# A minibinder for a Burkholderiales YceI-like protein

The target was the lipid/polyisoprenoid-binding YceI-like domain-containing protein from Burkholderiales.

Target sequence: MARLVPGQGRIAFVTKQMGVPVEGTFQRFDAQIAFDPKKPEGGSVALQIDVGSATLGLPQSDAELPKPAWFDAARFPKASFQSNAIKATGGGHFEVMGKLTIKGTAQNVTVPVDIAQSGGQSVATGTLTLQRLAFKVGDGEWTDTSMVGDDVQVQFKLVLTGLGPL

Starting binder sequence: IVREFERLIRLFRNHPDQKKIVERLLRKYKDGKLTDDEAQRLIDFMEIVKEIMKANGLIPPDDD

Structure prediction before any mutation:
Amino acid sequence: MARLVPGQGRIAFVTKQMGVPVEGTFQRFDAQIAFDPKKPEGGSVALQIDVGSATLGLPQSDAELPKPAWFDAARFPKASFQSNAIKATGGGHFEVMGKLTIKGTAQNVTVPVDIAQSGGQSVATGTLTLQRLAFKVGDGEWTDTSMVGDDVQVQFKLVLTGLGPL
Amino acid sequence: IVREFERLIRLFRNHPDQKKIVERLLRKYKDGKLTDDEAQRLIDFMEIVKEIMKANGLIPPDDD
Repeated sequence: MARLVPGQGRIAFVTKQMGVPVEGTFQRFDAQIAFDPKKPEGGSVALQIDVGSATLGLPQSDAELPKPAWFDAARFPKASFQSNAIKATGGGHFEVMGKLTIKGTAQNVTVPVDIAQSGGQSVATGTLTLQRLAFKVGDGEWTDTSMVGDDVQVQFKLVLTGLGPL
Repeated sequence: IVREFERLIRLFRNHPDQKKIVERLLRKYKDGKLTDDEAQRLIDFMEIVKEIMKANGLIPPDDD
């Protein structure tokens, strides 16, 4: 069972606001990882993100993110991912297939993941592009994608101990 | 509300992509296709985007 190293990982998201790229982060998340890089098909990954921890570094914007039009954190405090298949694609590269649930809506996604190992730690990184409207994040007037783009780029870095060698 | 849209259009005068968005929203509001509440929320958001652009050096600081 691999463990997240506290305080070293990052989950970021990039939106375009009137065409201007704006980066935010989720400050709190946790993972349960049972994965042998040499036997990936037997592994599992679960991730929970506290959506109330989302910040753009802009207090006025941060105040809006937990509201019903956006994450609706009172009803849906966590976004989650649960893998259902993992395969190696060579050279420390993997595809993690699973279900991503945000704001109560689930979507099947394939997450490309790169793993590098050094000094008894493993660093898993990747990028996934999502369509926020598929999860109903930003309703009503916020469905206008010229205000906030539909594409959201999620960038992640997970620092782990206890992962077997590649 | 109209005056606030017009001010944002002038603010974005050198940023054609943002200016076009504000002009489209103003037309939508004048055509009765945005409520006053929707229009105000969009204006408030566009003010935040303006501040982001100022922080990024895309619009000069303004102390008015």

All structures and binding outcomes described here are computational predictions, and none has been measured.

## Helix 3 and its partners on the target

The first mutant, V22M/R41K/F45L, was predicted to bind far more weakly than its parent, the starting binder. In helix 3, F45 had rested against target Q17, W142, M147 and V148, while R41 formed a salt bridge with target E141. The smaller L45 reached target M18 but lost V148, and K41 lay against W142 without the salt bridge. In helix 2, M22 made fuller contact with target M18 than valine had.

Elsewhere, binder V49 gained contact with target V20, but binder L42 and I52 lost target E141 and L58, respectively. Losing the aromatic ring and the ion pair plausibly outweighed the gains, although no change was tested alone. The parent was kept.

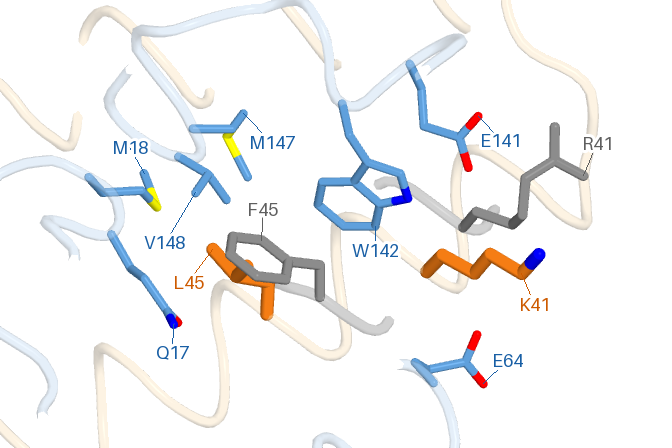
F45L and R41K near target Q17, M18, E141, W142, M147 and V148, with old side chains in gray, new ones in orange and target residues in blue. Only one of the repeated predictions is pictured each time, with dashes for its possible hydrogen bonds; the discussion ignores those that don't recur across predictions.

M46V ranked about level with the parent and was not adopted. The methionine in helix 3 had touched both M18 and M147 of the target, whereas the shorter valine reached only M18. The lost contact seemed dispensable, perhaps because binder L25, L42 and F45 also covered M147.

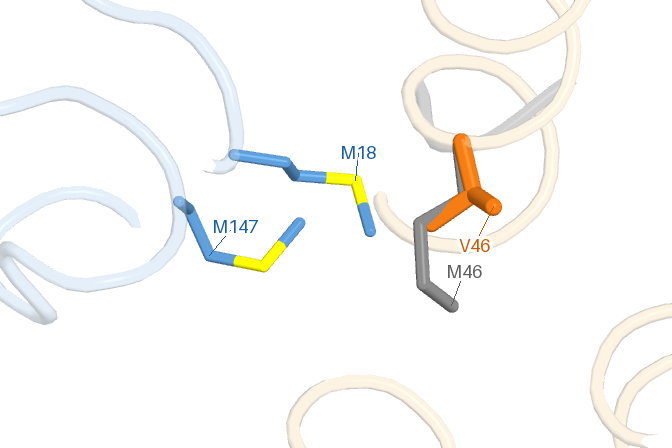
M46V beside target M18 and M147.

The calculation disfavored I48Y, so isoleucine stayed. I48 had lain against Q60 in a target helix. Tyrosine gave up that contact, met target L58 and S61, and formed a hydrogen bond with target Q17. These new interactions did not add up to an advantage, which suggested that the Q60 contact mattered or that a large ring fitted this part of helix 3 poorly.

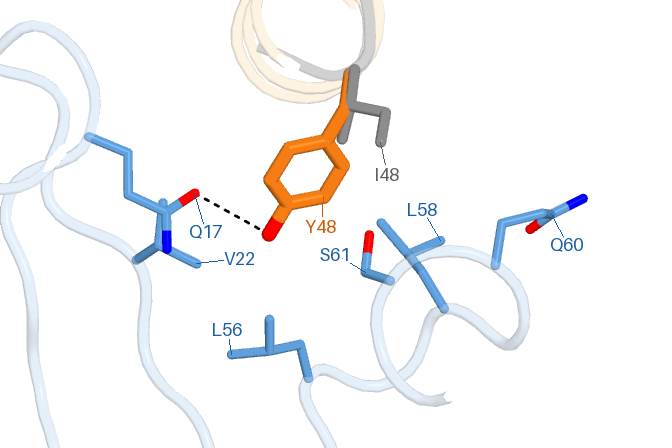
I48Y with target Q17, L58, Q60 and S61.

N56R was predicted to bind better and became the new parent. Near the end of helix 3, asparagine had only grazed target V20. The longer arginine formed a hydrogen bond to the backbone of P21 in a target strand. Proline has no backbone amide hydrogen to donate, but its carbonyl is a good acceptor, and a donor able to reach it probably accounted for the gain.

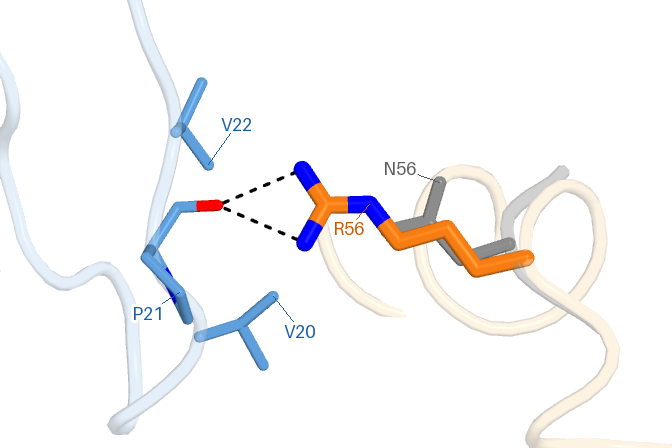
N56R alongside target V20, P21 and V22.

At the same position, R56S ranked lower than the new parent. Serine can also donate a hydrogen bond, but this short side chain lost the link to target P21 and found no lasting partner. Together with the asparagine result, this suggested that the site called for reach as well as polarity. R56 was carried forward.

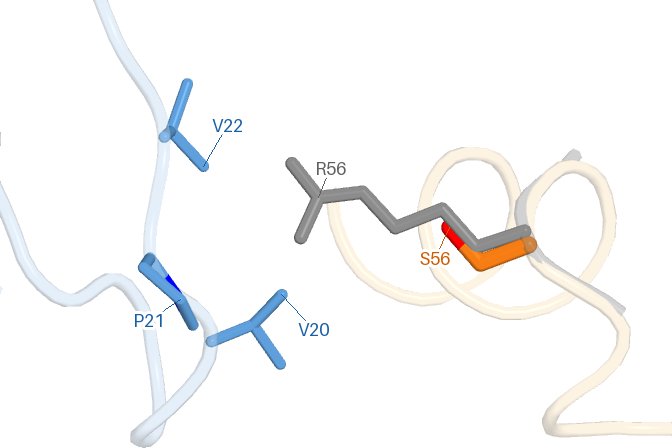
R56S alongside target V20, P21 and V22.

## Helix 2 and the target segment from E141 to M147

R24N left predicted binding essentially unchanged, and the parent was retained. In helix 2, arginine had formed a salt bridge with target D144 and a hydrogen bond with target S146, while asparagine made no persistent contact. The contacts alone did not explain why the loss was tolerated. One possibility is that these polar interactions gained little over those the same groups could make with water.

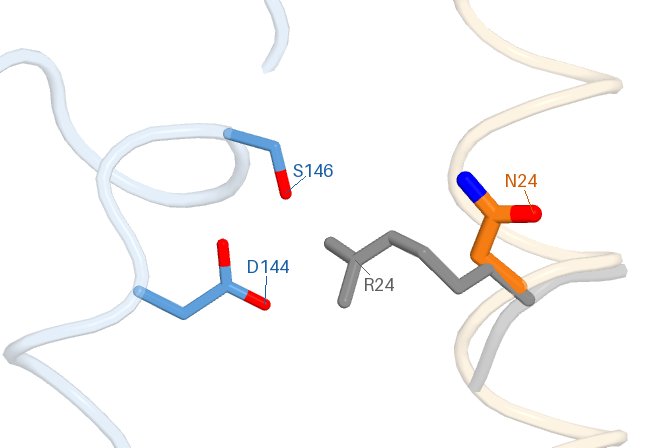
R24N near target D144 and S146.

The mutant I9A/R24K/L42Y was neither favored nor disfavored, and its changes were set aside. Position 9 in helix 1 had no stable contact with the target as either residue. K24 preserved the interactions of arginine with target D144 and S146. In helix 3, Y42 kept the contacts of leucine with target E141, W142 and M147 and added a hydrogen bond to the E141 backbone. The site appeared to have room for a ring, though the extra bond brought no evident benefit in this combination.

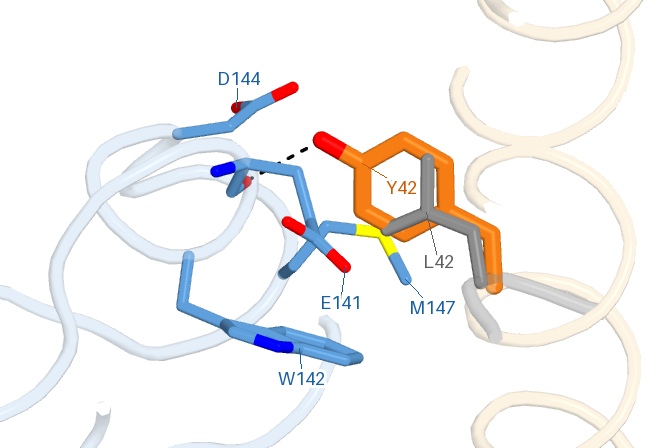
L42Y with target E141, W142, D144 and M147.

L25H/I48V/D62N was expected to be a stronger binder, and all three changes joined R56 in the parent. In helix 2, H25 maintained the contact that leucine had made with target M147 and added a hydrogen bond to target D144. Nearby, the unchanged binder residue K28 gained a salt bridge to that same aspartate. V48 still touched target Q60, and binder loop position 62 had no settled partner before or after.

Histidine offers both a flat face and polar nitrogens, a reasonable match for a target loop that presents a methionine near a carboxylate. The interactions around D144 were thus a plausible source of the improvement, but the contributions of the three changes were not separated.

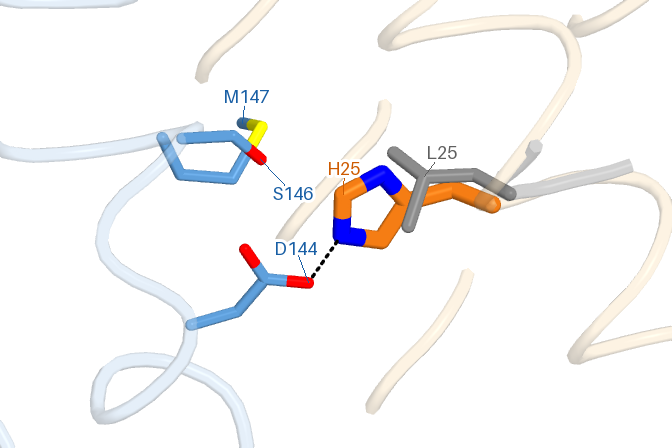
L25H beside target D144, S146 and M147.

H25Y was predicted to bind about as well as this parent, which remained in place. Tyrosine reproduced the hydrogen bond to target D144 and the contact with target M147. Meanwhile, binder K28 lost its salt bridge to D144, and binder E38 and L42 lost their packing against target E141 and M147, respectively. The level outcome suggested that the K28 bridge was not essential, at least with tyrosine at position 25.

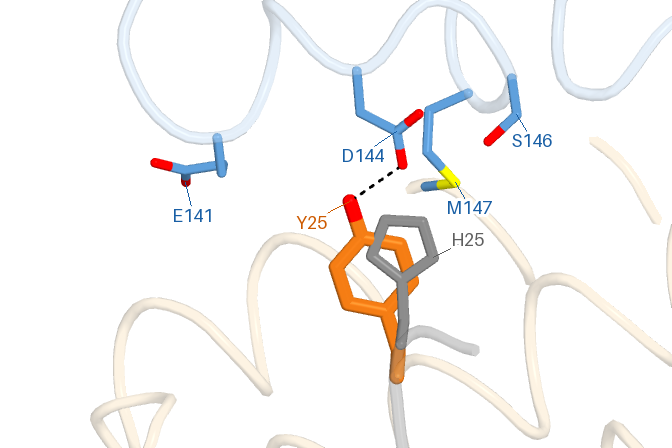
H25Y with target E141, D144, S146 and M147.

## Around target M18

Q18Y/R41L/V49L ranked far below the parent and was discarded. Binder Q18, in helix 2, had lain against target M18 and formed a hydrogen bond to its backbone. In helix 3, R41 had paired with target E141, and V49 had fitted against target Q17 and M18. The mutant could not be placed reliably on the target, so its new contacts were unknown. Leucine could not have kept the salt bridge, and the larger residues at 18 and 49 may have crowded M18, but the cause remained unresolved.

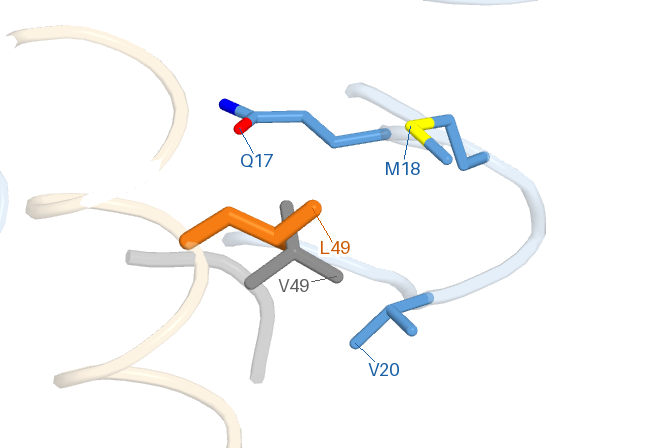
V49L near target Q17, M18 and V20.

Q18L/V48M/M53V was expected to be a much weaker binder, again leaving the parent as it was. L18 still touched target M18, but its hydrocarbon side chain could not make the hydrogen bond to the backbone. In helix 3, M48 contacted target L58 in place of Q60, and binder I52 lost its own contact with L58. V53 only brushed target V20, against which methionine had rested. Any of these losses could have contributed. This mutant and the previous one both replaced Q18, which suggested a role for the glutamine without isolating it.

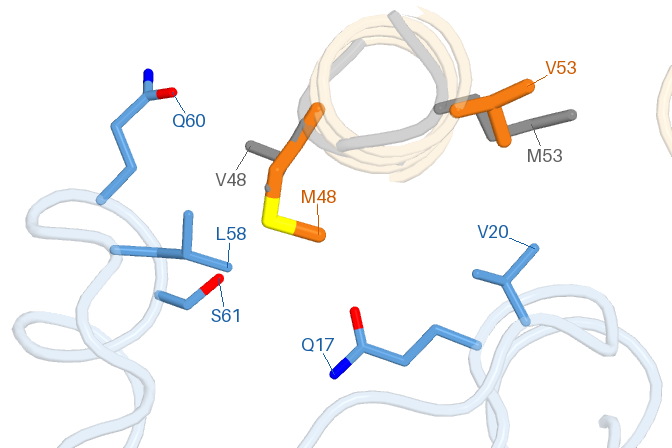
V48M and M53V with target Q17, V20, L58, Q60 and S61.

## The acidic target residues E141 and D144

E38Q made no appreciable difference to the ranking and was not kept. The glutamate in helix 3 had sat close to the like charge of target E141. Glutamine preserved the contact while removing the binder's charge at that spot. Any repulsion was apparently modest, perhaps because it was screened by water or offset by binder R41.

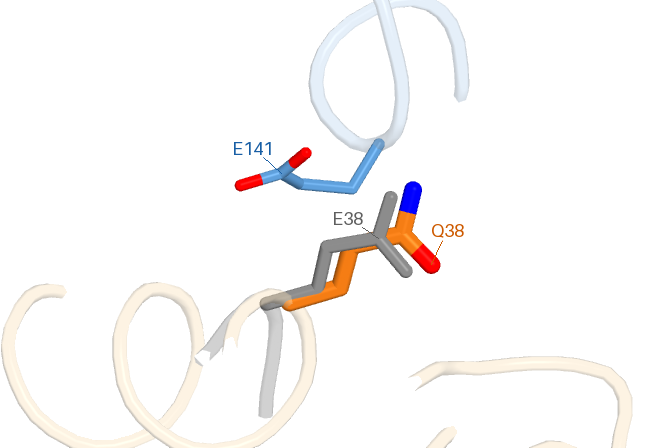
E38Q next to target E141.

On its own, R24K was predicted to bind much like the parent, and arginine was retained. Lysine supplied the same salt bridge to target D144 and hydrogen bond to target S146, as befits another long, positively charged side chain. Since asparagine had earlier been tolerated without either interaction, binder position 24 seemed to be permissive.

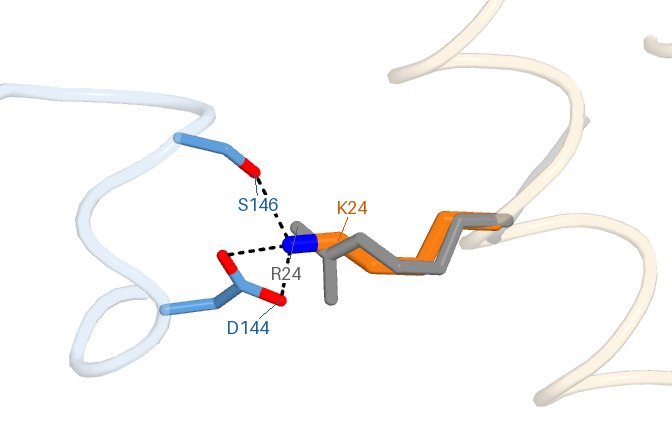
R24K near target D144 and S146.

H25I/L42Y/D44N also ranked alongside the parent and did not replace it. I25 kept contact with target M147 but lost the hydrogen bond to target D144, while Y42 again added one to the backbone of target E141. In helix 3, N44 lost the glancing contact that aspartate had made with target Q60. A gain at binder position 42 may have balanced a loss at 25, or both effects may have been small. In this combination, at least, histidine was replaceable.

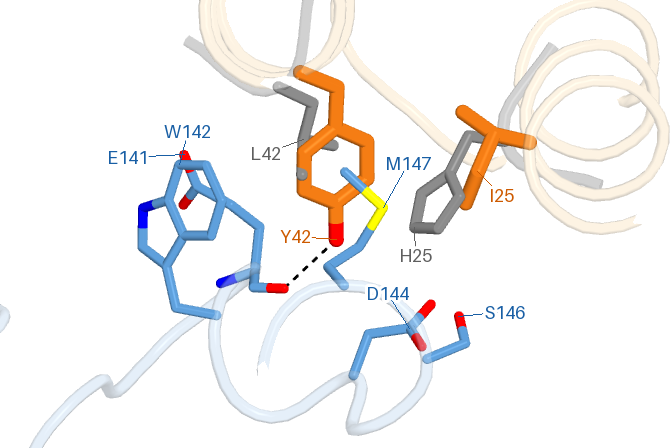
L42Y and H25I with target E141, W142, D144, S146 and M147.

## The surface near target L58 and Q60

V48W was predicted to bind worse, so the parent kept valine. Tryptophan left target Q60 and lay against target E64 instead. This echoed the tyrosine and methionine mutants at binder position 48, both of which lost Q60 and ranked lower, although methionine came with other changes. A compact, branched side chain appeared to suit the position best.

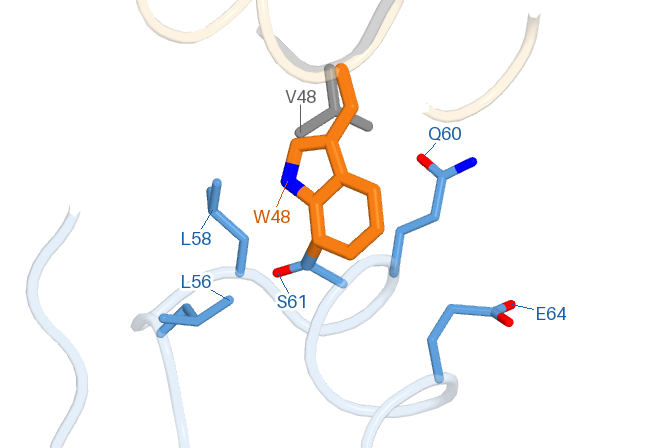
V48W with target L58, Q60, S61 and E64.

I52F was disfavored by the calculation and was not adopted. One helical turn beyond position 48, the parent's isoleucine touched target V22 and L58, and phenylalanine touched the same residues. The contacts therefore offered no explanation, though the rigid ring may have fitted the space less well.

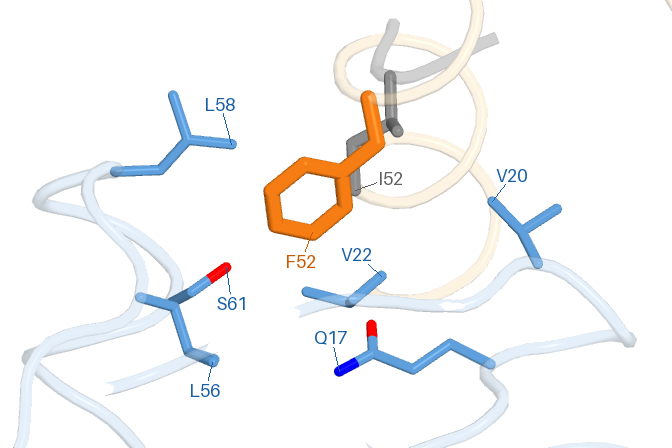
I52F among target Q17, V20, V22 and L58.

## The whole interface

The best design carried L25H/I48V/N56R/D62N. It was predicted to bind far better than the starting binder, and its interface was modelled with confidence.

Final binder sequence: IVREFERLIRLFRNHPDQKKIVERHLRKYKDGKLTDDEAQRLIDFMEVVKEIMKARGLIPPNDD

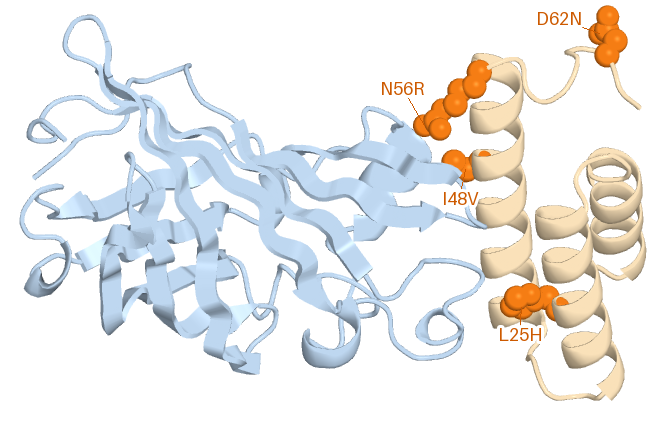
The final complex, with the target in pale blue, the binder in pale orange and the side chains that differ from the start as orange spheres.

The predictions favored a binder that covered target M18, W142 and M147 with a largely hydrophobic surface. Binder L42, F45, M46 and V49 supplied much of it from helix 3, joined by F12 from helix 1 and I21 from helix 2. The surface continued through I52 to target V22 and L58, and through M53 to target V20. Valine or isoleucine suited binder position 48, opposite target Q60, and isoleucine was preferred to phenylalanine at 52.

Among the polar contacts, the clearest preference was for a long hydrogen-bond donor at binder position 56, where arginine reached the backbone of target P21. Histidine at binder position 25, touching target M147 and bonding to D144, belonged to a favored combination but was not uniquely suitable. Binder Q18, bonded to the target M18 backbone, and R41, paired with target E141, seemed worth preserving along with the aromatic F45, the small V49 and the long M53, although the evidence for these came only from combined changes. Binder positions 24, 38, 42 and 46 tolerated the alternatives tried.

The predictions argued against large aromatic side chains at binder positions 48 and 52, short ones at 56, and combinations that disturbed Q18, R41 or F45. Overall, they favored compact aliphatic residues facing target L58 and Q60, with polar side chains long enough to reach the target backbone at M18 and P21.